# Shaping a minibinder for an 8-oxo-dGTP diphosphatase

This site on 8-oxo-dGTP diphosphatase from Actinomycetes poses a mixed chemical problem. A binder must meet an exposed strand edge, a nonpolar patch, loops bearing aromatic rings, and charged groups that need new partners when water is displaced.

Target sequence: MTTSAQPSTVHVVGGLLVEQGRVLLGHRSPGRRWFPDVWDIPGGHVEPGESSRAALEREVLEELGVTVRSAREHDQVRVSGDPAVVIDLWLVTEWVGTPVNLSPEEHDALAWFGVDDLPTGELAHPALDRLLRTVLERAAP

Starting minibinder, 92 residues: SQVLGGVEVTSDIKRTDAEIGELGSLAVTMVFQREADRVEHSPPEPQIAIIADARRTARDNGVELPPFVERMRDAFLEENREATEAYARENQ

In silico complex, binder last:
Amino acid sequence: MTTSAQPSTVHVVGGLLVEQGRVLLGHRSPGRRWFPDVWDIPGGHVEPGESSRAALEREVLEELGVTVRSAREHDQVRVSGDPAVVIDLWLVTEWVGTPVNLSPEEHDALAWFGVDDLPTGELAHPALDRLLRTVLERAAP
Amino acid sequence: SQVLGGVEVTSDIKRTDAEIGELGSLAVTMVFQREADRVEHSPPEPQIAIIADARRTARDNGVELPPFVERMRDAFLEENREATEAYARENQ
């Protein structure tokens, strides 16, 4: 077998940017080949040698143009396997800059949603609805 | 940490078994989505393995994938049929 090294874990981060009772989501372009036309969390892979926090900071800067200041892990989810699957969902409550869409070929919009206008039927996964509501309820003043 | 089958959630809030299952389904889906996004031109074999095995990974851990996610997996593997068949031969 002549393959590249295979990871023992595939590790992804997502950033839940919350401000004034609203969370920032990106809309995957209708022209995307996979998972088109749905609202999703900014994020991406944790690279080799990179911490989860560093991956969060890098992905948020690359996709949104902002520098993370305050963030904490909201959920870590591990699913057994070979490779194992891990996601870290970070709650981000302080940053420098104004989020802008720096990946226009991948997302055609950024938008802020509060608990009363979440795009429930248009989310990348239905579990996001309950997750986002919990995040927004905990962030409420 | 909180556990249901092969799904482990570390959270600062208490989760129900249903929520743990939902988060497991979300995790498998997010990884699949990010792997599919990485291979828009020519998928490397490890990424095909992760995507081809997503259904088995979910089943082995008592996790259900939404039907639209299953349809995306099937479409992805069909579009990348040569790499998928190579993976299948190596993992008989």
């Amino acid at each position: 077998m002549t393959t590249s090294a295979q990871p023992s874990t595939v590790h992804v981060v997502g950033g839940l940017l919350v401000e004034q009772g609203r969370v920032l989501l990106g809309h995957r372009s209708p022209g995307r080949r996979w998972f088109p036309d749905v609202w999703d969390i900014p994020g991406g892979h944790v690279e080799p040698g990179e911490s989860s926090r560093a991956a969060l900071e890098r992905e948020v800067l690359e996709e949104l143009g902002v520098t993370v200041r305050s963030a904490r892990e909201h959920d870590q989810v591990r699913v057994s396997g070979d490779p194992a699957v891990v996601i870290d969902l970070w709650l981000v409550t302080e940053w420098v800059g104004t989020p802008v869409n720096l990946s226009p070929e991948e997302h055609d919009a950024l938008a802020w949603f509060g608990v009363d206008d979440l795009p429930t039927g248009e989310l990348a996964h239905p579990a996001l609805d309950r997750l986002l509501r919990t995040v927004l309820e905990r962030a409420a003043p | 940490s909180q556990v249901l089958g092969g799904v482990e959630v570390t959270s600062d809030i208490k989760r129900t078994d249903a929520e743990i299952g939902e988060l497991g389904s979300l995790a498998v889906t997010m990884v699949f989505q990010r792997e599919a996004d990485r291979v828009e031109h020519s998928p490397p074999e490890p990424q095909i393995a992760i995507i081809a095995d997503a259904r088995r990974t979910a089943r082995d851990n008592g996790v259900e994938l939404p039907p639209f996610v299953e349809r995306m997996r099937d479409a992805f593997l069909e579009e990348n049929r040569e790499a998928t068949e190579a993976y299948a031969r190596e993992n008989q």

The binder pairs a strand with target residues Q76 and R78, lays its first helix across the site, and rests its third helix against target W34 and F35. All structures and binding effects here come from a model's assessment of the interface, so they are computed, not measured. Each step mutates the incumbent, meaning the best design so far.

## Step 1: D12N and A18E

Binder D12, in a loop, forms salt bridges with target R72 and R138, while A18 in the first helix has no steady partner. Predicted affinity increases, and this variant becomes the incumbent.

N12 makes a backbone hydrogen bond with target H74, and E18 pairs with target R130. The new charge pair may help offset the lost ones, but neither mutation is tested alone.

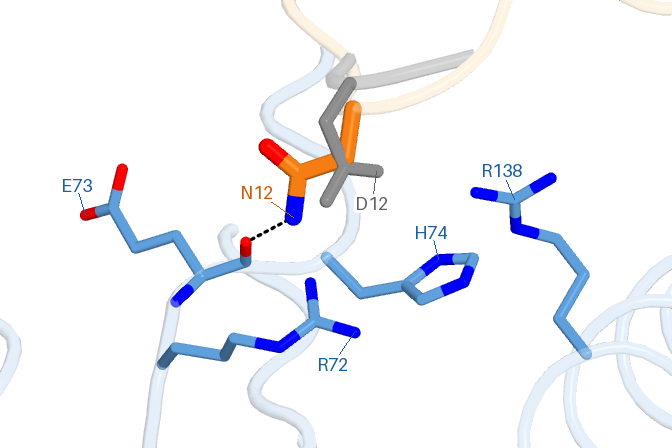
D12N near target R72, E73, H74 and R138, with the old side chain gray, the new one orange and target residues blue. These views use one predicted model apiece and draw its polar contacts as dashes; some don't hold up in repeat predictions, and the text doesn't count them.

## Step 2: F68H

Binder F68, in the third helix, leans against target F35. Predicted affinity is about the same, so the incumbent stays. H68 hydrogen-bonds to the backbone of target A124, perhaps an even trade for the aromatic contact.

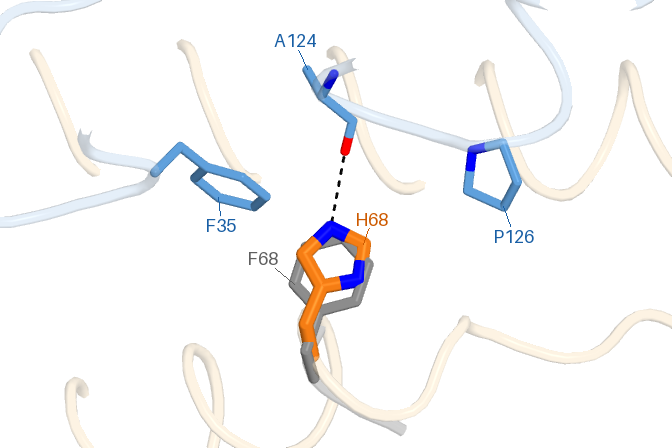
F68H beside target F35, A124 and P126.

## Step 3: Q33N

In the first helix, binder Q33 touches target R28 and F35 and hydrogen-bonds to target D40. The variant is predicted to bind worse. N33 keeps all three partners, now hydrogen-bonding to R28 too, so the contacts offer no clear explanation. Being one methylene shorter, it may reach them with poorer geometry.

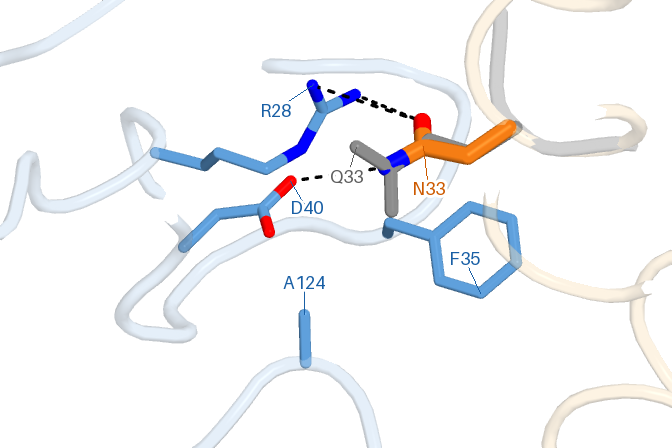
Q33N among target R28, F35 and D40.

## Step 4: E22M and R34T

Both positions lie in the first helix. E22 pairs with target R130, while R34 contacts target V12 and H45 and hydrogen-bonds to the backbone of target I41. Predicted affinity decreases.

M22 rests against target A127 and R130, and T34 keeps the V12 and H45 contacts. Losing a salt bridge and a hydrogen bond may outweigh any relief from removing a positive charge near target R28.

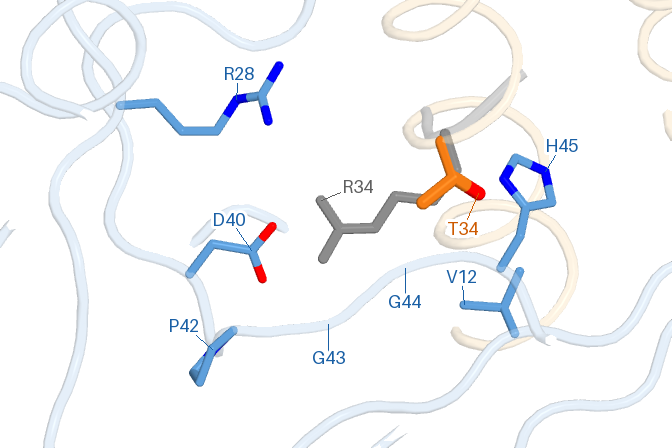
R34T near target V12, R28, D40 and H45.

## Step 5: T29I and I50F

Binder T29, in the first helix, touches target F35 and H125; I50, in the second, touches target V10. Predicted binding hardly changes. I29 keeps the same neighbors, while F50 meets target W34 instead. Gains and losses may cancel, and neither mutation is kept.

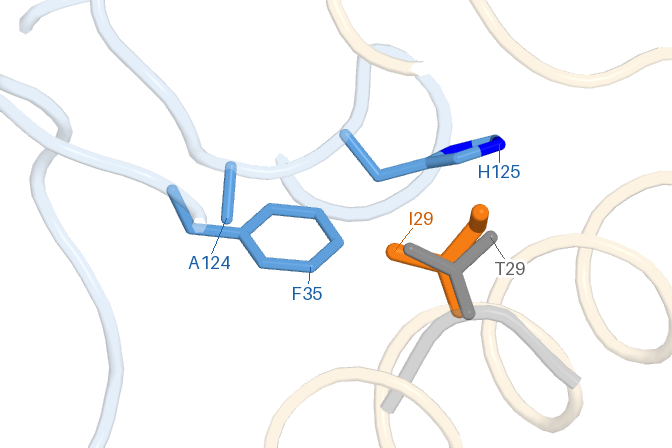
T29I beside target F35, A124 and H125.

## Step 6: A36G

Binder A36, late in the first helix, sits against target W34. Predicted affinity holds roughly level, and alanine stays. Glycine only grazes the ring, suggesting that alanine's methyl group contributes little.

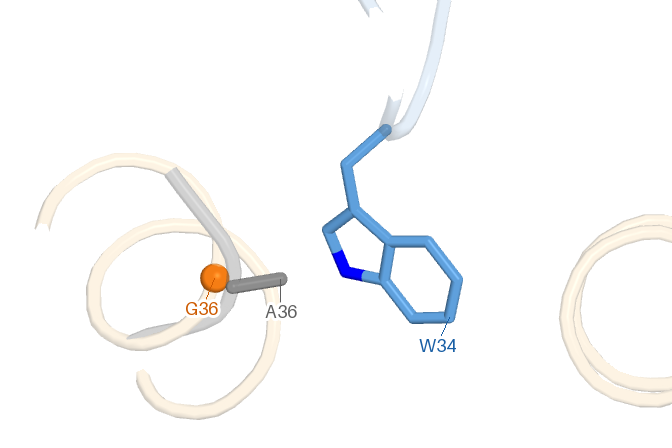
A36G next to target W34.

## Step 7: T10D and R15K

Binder T10, on the pairing strand, shares a backbone hydrogen bond with target Q76, and loop residue R15 forms a salt bridge with target D75. This variant is predicted to bind worse.

Both interactions survive, leaving the cause unclear. Aspartate generally suits strands less well than threonine, and lysine cannot reproduce arginine's two-pronged hold on a carboxylate.

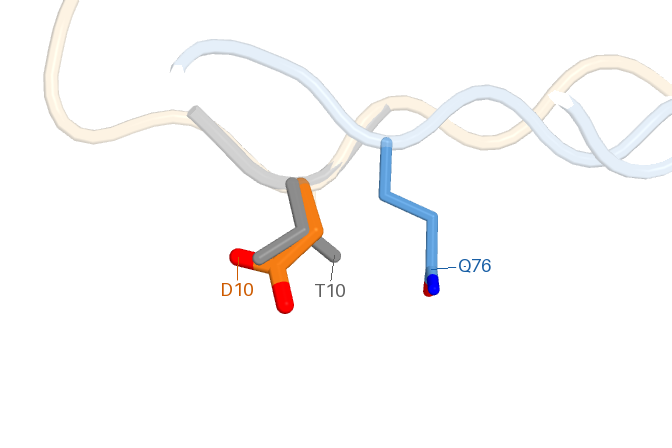
T10D alongside target Q76.

## Step 8: S25D

Binder S25, in the first helix, hydrogen-bonds to target H125. With aspartate here, predicted affinity decreases. D25 finds no lasting partner, so the mutation probably exchanges a useful bond for an uncompensated charge.

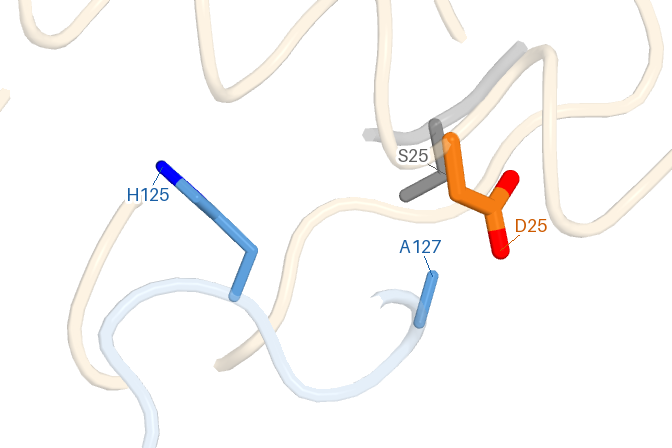
S25D near target H125 and A127.

## Step 9: R15Y and G21A

Binder R15 pairs with target D75, whereas G21 in the first helix makes no consistent contact. The result is predicted to bind worse. Y15 touches and hydrogen-bonds to D75, and A21 remains unengaged. Lost charge attraction is a plausible cause, though G21A may contribute.

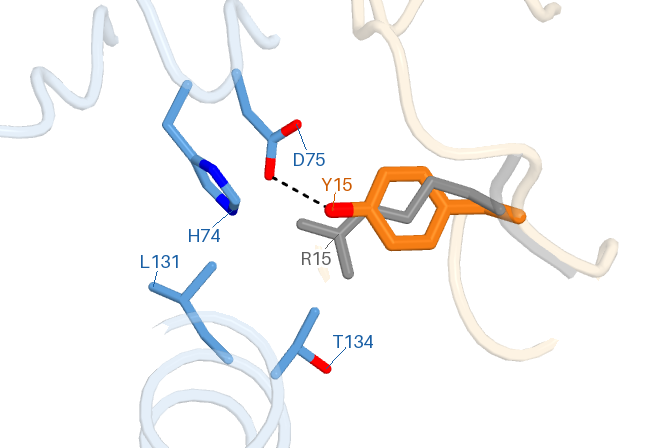
R15Y with target H74, D75, L131 and T134.

## Step 10: L26S

From the first helix, binder L26 nestles among target I87, H125 and L128. Predicted affinity decreases sharply. The variant cannot be placed reliably, so its contacts are unknown. A small polar serine probably leaves this largely nonpolar pocket unfilled.

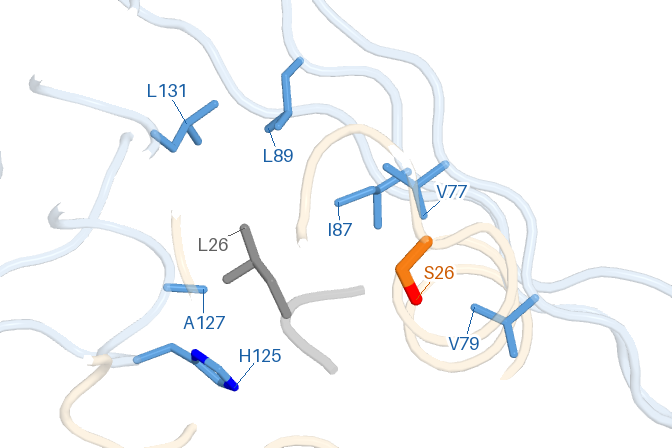
L26S, overlaid on the incumbent's pose, near target V77, I87, L89 and H125.

## Step 11: F68W

Binder F68, which contacts target F35, now receives a larger ring. Predicted affinity is essentially unchanged, and the incumbent remains. W68 merely brushes target A124, while binder R34 and E40 gain contacts elsewhere. Together with F68H, this suggests a tolerant position.

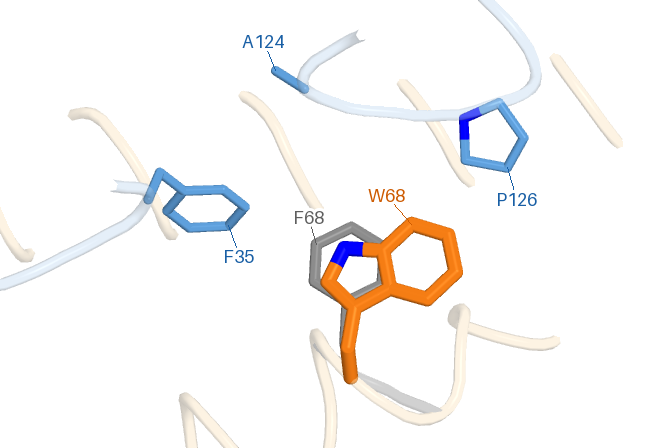
F68W beside target F35, A124 and P126.

## Step 12: T10I and A75M

Binder T10 pairs with the backbone of target Q76, and A75 in the third helix touches target W34. Predicted affinity decreases. Both new residues preserve those contacts, which therefore do not explain the loss. Isoleucine favors strands, so poor strand propensity is an unlikely cause.

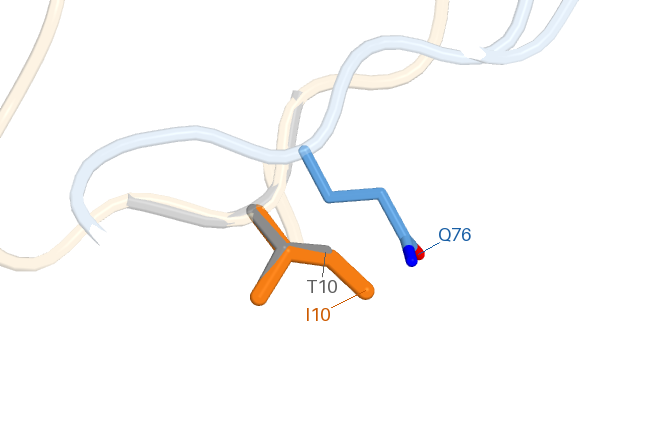
T10I alongside target Q76.

## Step 13: A36M

Binder A36 offers target W34 only a methyl group. The methionine variant is predicted to bind far better and becomes the incumbent.

M36 also lies against W34, where its long, polarizable side chain probably covers more of the indole ring. Nearby adjustments may help: binder F32 now reaches W34, V31 meets target V12, and R34 hydrogen-bonds to the backbone of target G43, although binder I50 leaves target V10.

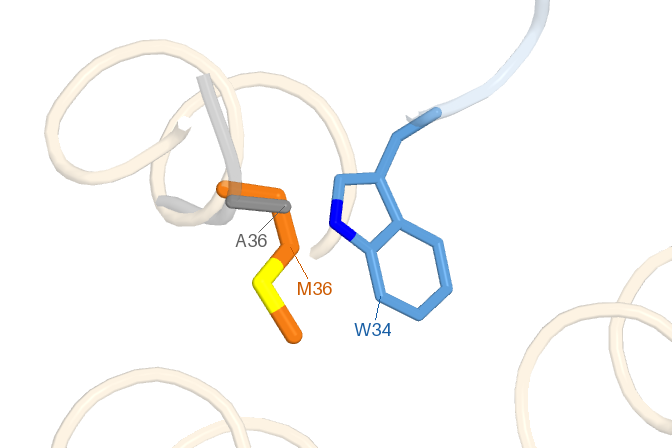
A36M next to target W34.

## Step 14: G6Y and V7Q

Binder G6, in a loop, hydrogen-bonds through its backbone to target S80, and strand residue V7 skims target V77, R78 and V79. Predicted affinity decreases.

Y6 keeps the bonds and adds packing against S80. Q7 contacts target V79, which binder T57 no longer touches. Disturbed packing or the loss of glycine's backbone freedom could be responsible.

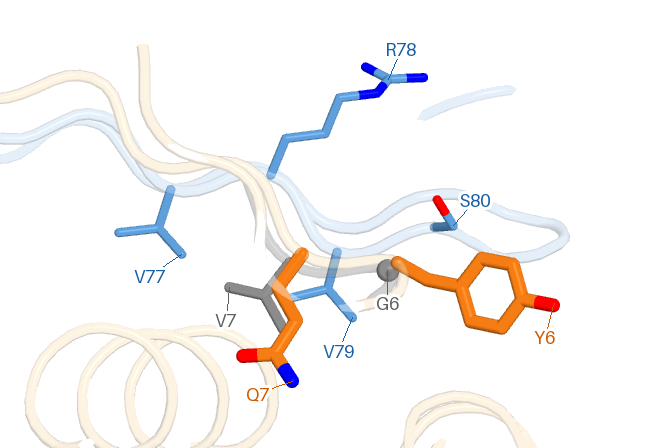
G6Y and V7Q along target V77, R78, V79 and S80.

## Step 15: E40D and F76L

Binder loop residue E40 pairs with target R32, and both touches target R33 and hydrogen-bonds to its backbone. F76, in the third helix, lies against target R33 and W34. The double mutant is predicted to bind worse.

D40 retains the salt bridge and L76 still meets W34, but both lose R33. Binder F32 also loses W34. The smaller side chains may hold this target loop less snugly.

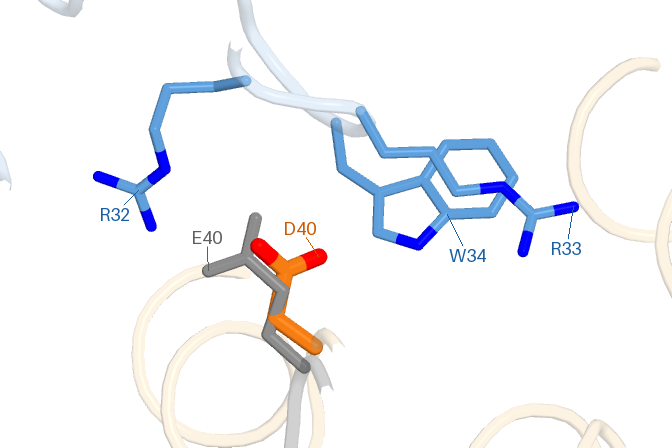
E40D near target R32, R33 and W34.

## Step 16: P66W

Binder P66, in a loop, rests against target H125 and P126. Predicted affinity barely moves, so proline stays. W66 additionally reaches target A127, while the hydrogen bond to H125 passes from binder S25 to T29, which loses packing. These changes appear to balance.

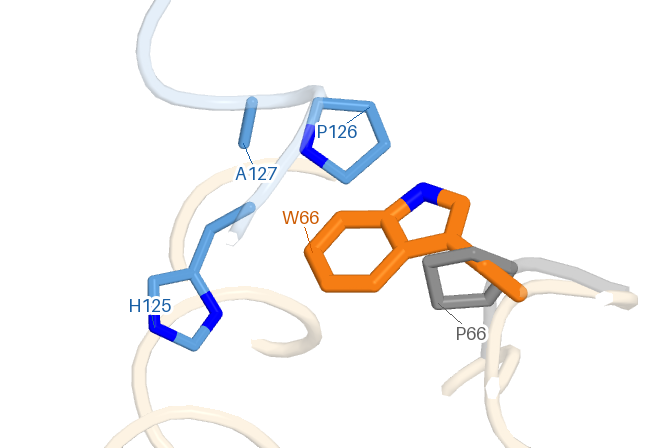
P66W beside target H125, P126 and A127.

## Step 17: T10L and D37W

Binder T10 bonds to the backbone of target Q76, and D37 in the first helix forms salt bridges with target R28 and R32. A large decrease in predicted affinity follows.

L10 keeps its backbone bond and adds packing against Q76. W37 contacts target E106 instead of the arginines, and binder Q33 loses target R28 and D40. Disruption of this polar network is the likelier cause, although the mutations are not separated.

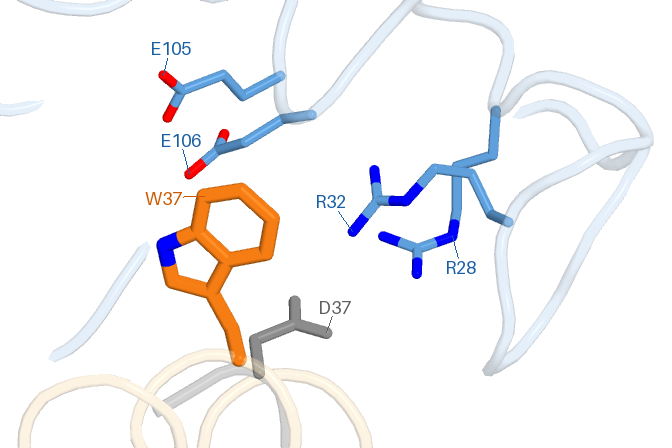
D37W among target R28, R32, E105 and E106.

## The resulting design

The best design comes from step 13. It carries D12N, A18E and A36M, has a confidently modelled interface, and is predicted to bind far better than the start.

Final sequence: SQVLGGVEVTSNIKRTDEEIGELGSLAVTMVFQREMDRVEHSPPEPQIAIIADARRTARDNGVELPPFVERMRDAFLEENREATEAYARENQ

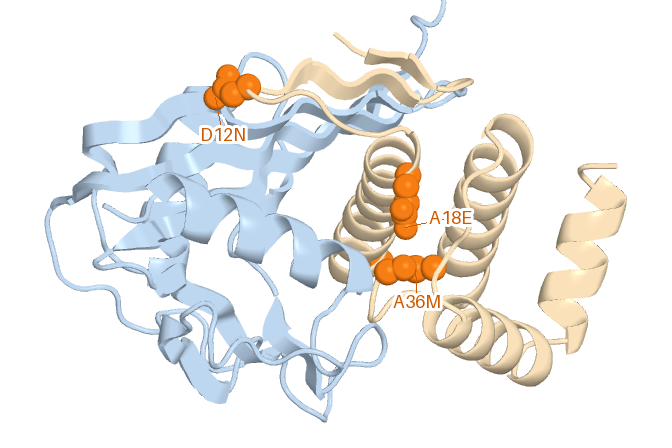
The final complex, with the target pale blue, the binder pale orange and side chains that differ from the start as orange spheres.

## What this target wants

The predictions favor a first helix with substantial nonpolar side chains at two positions: leucine at 26, facing target I87, H125 and L128, and methionine at 36, facing target W34. They also prefer serine to aspartate at 25, and glutamine to asparagine at 33.

Less directly, paired mutations favor complementary charges: binder E18 and E22 for target R130, R15 for target D75, D37 for target R28 and R32, and E40 for target R32. They likewise support keeping binder R34 and F76, along with G6, V7 and T10 at the strand edge.

Binder positions 66 and 68 appear tolerant. The changes to avoid, according to the predictions, are putting a small polar residue in the nonpolar pocket, adding an unpartnered charge at the interface, and shortening or removing the polar side chains that reach the target's charged groups.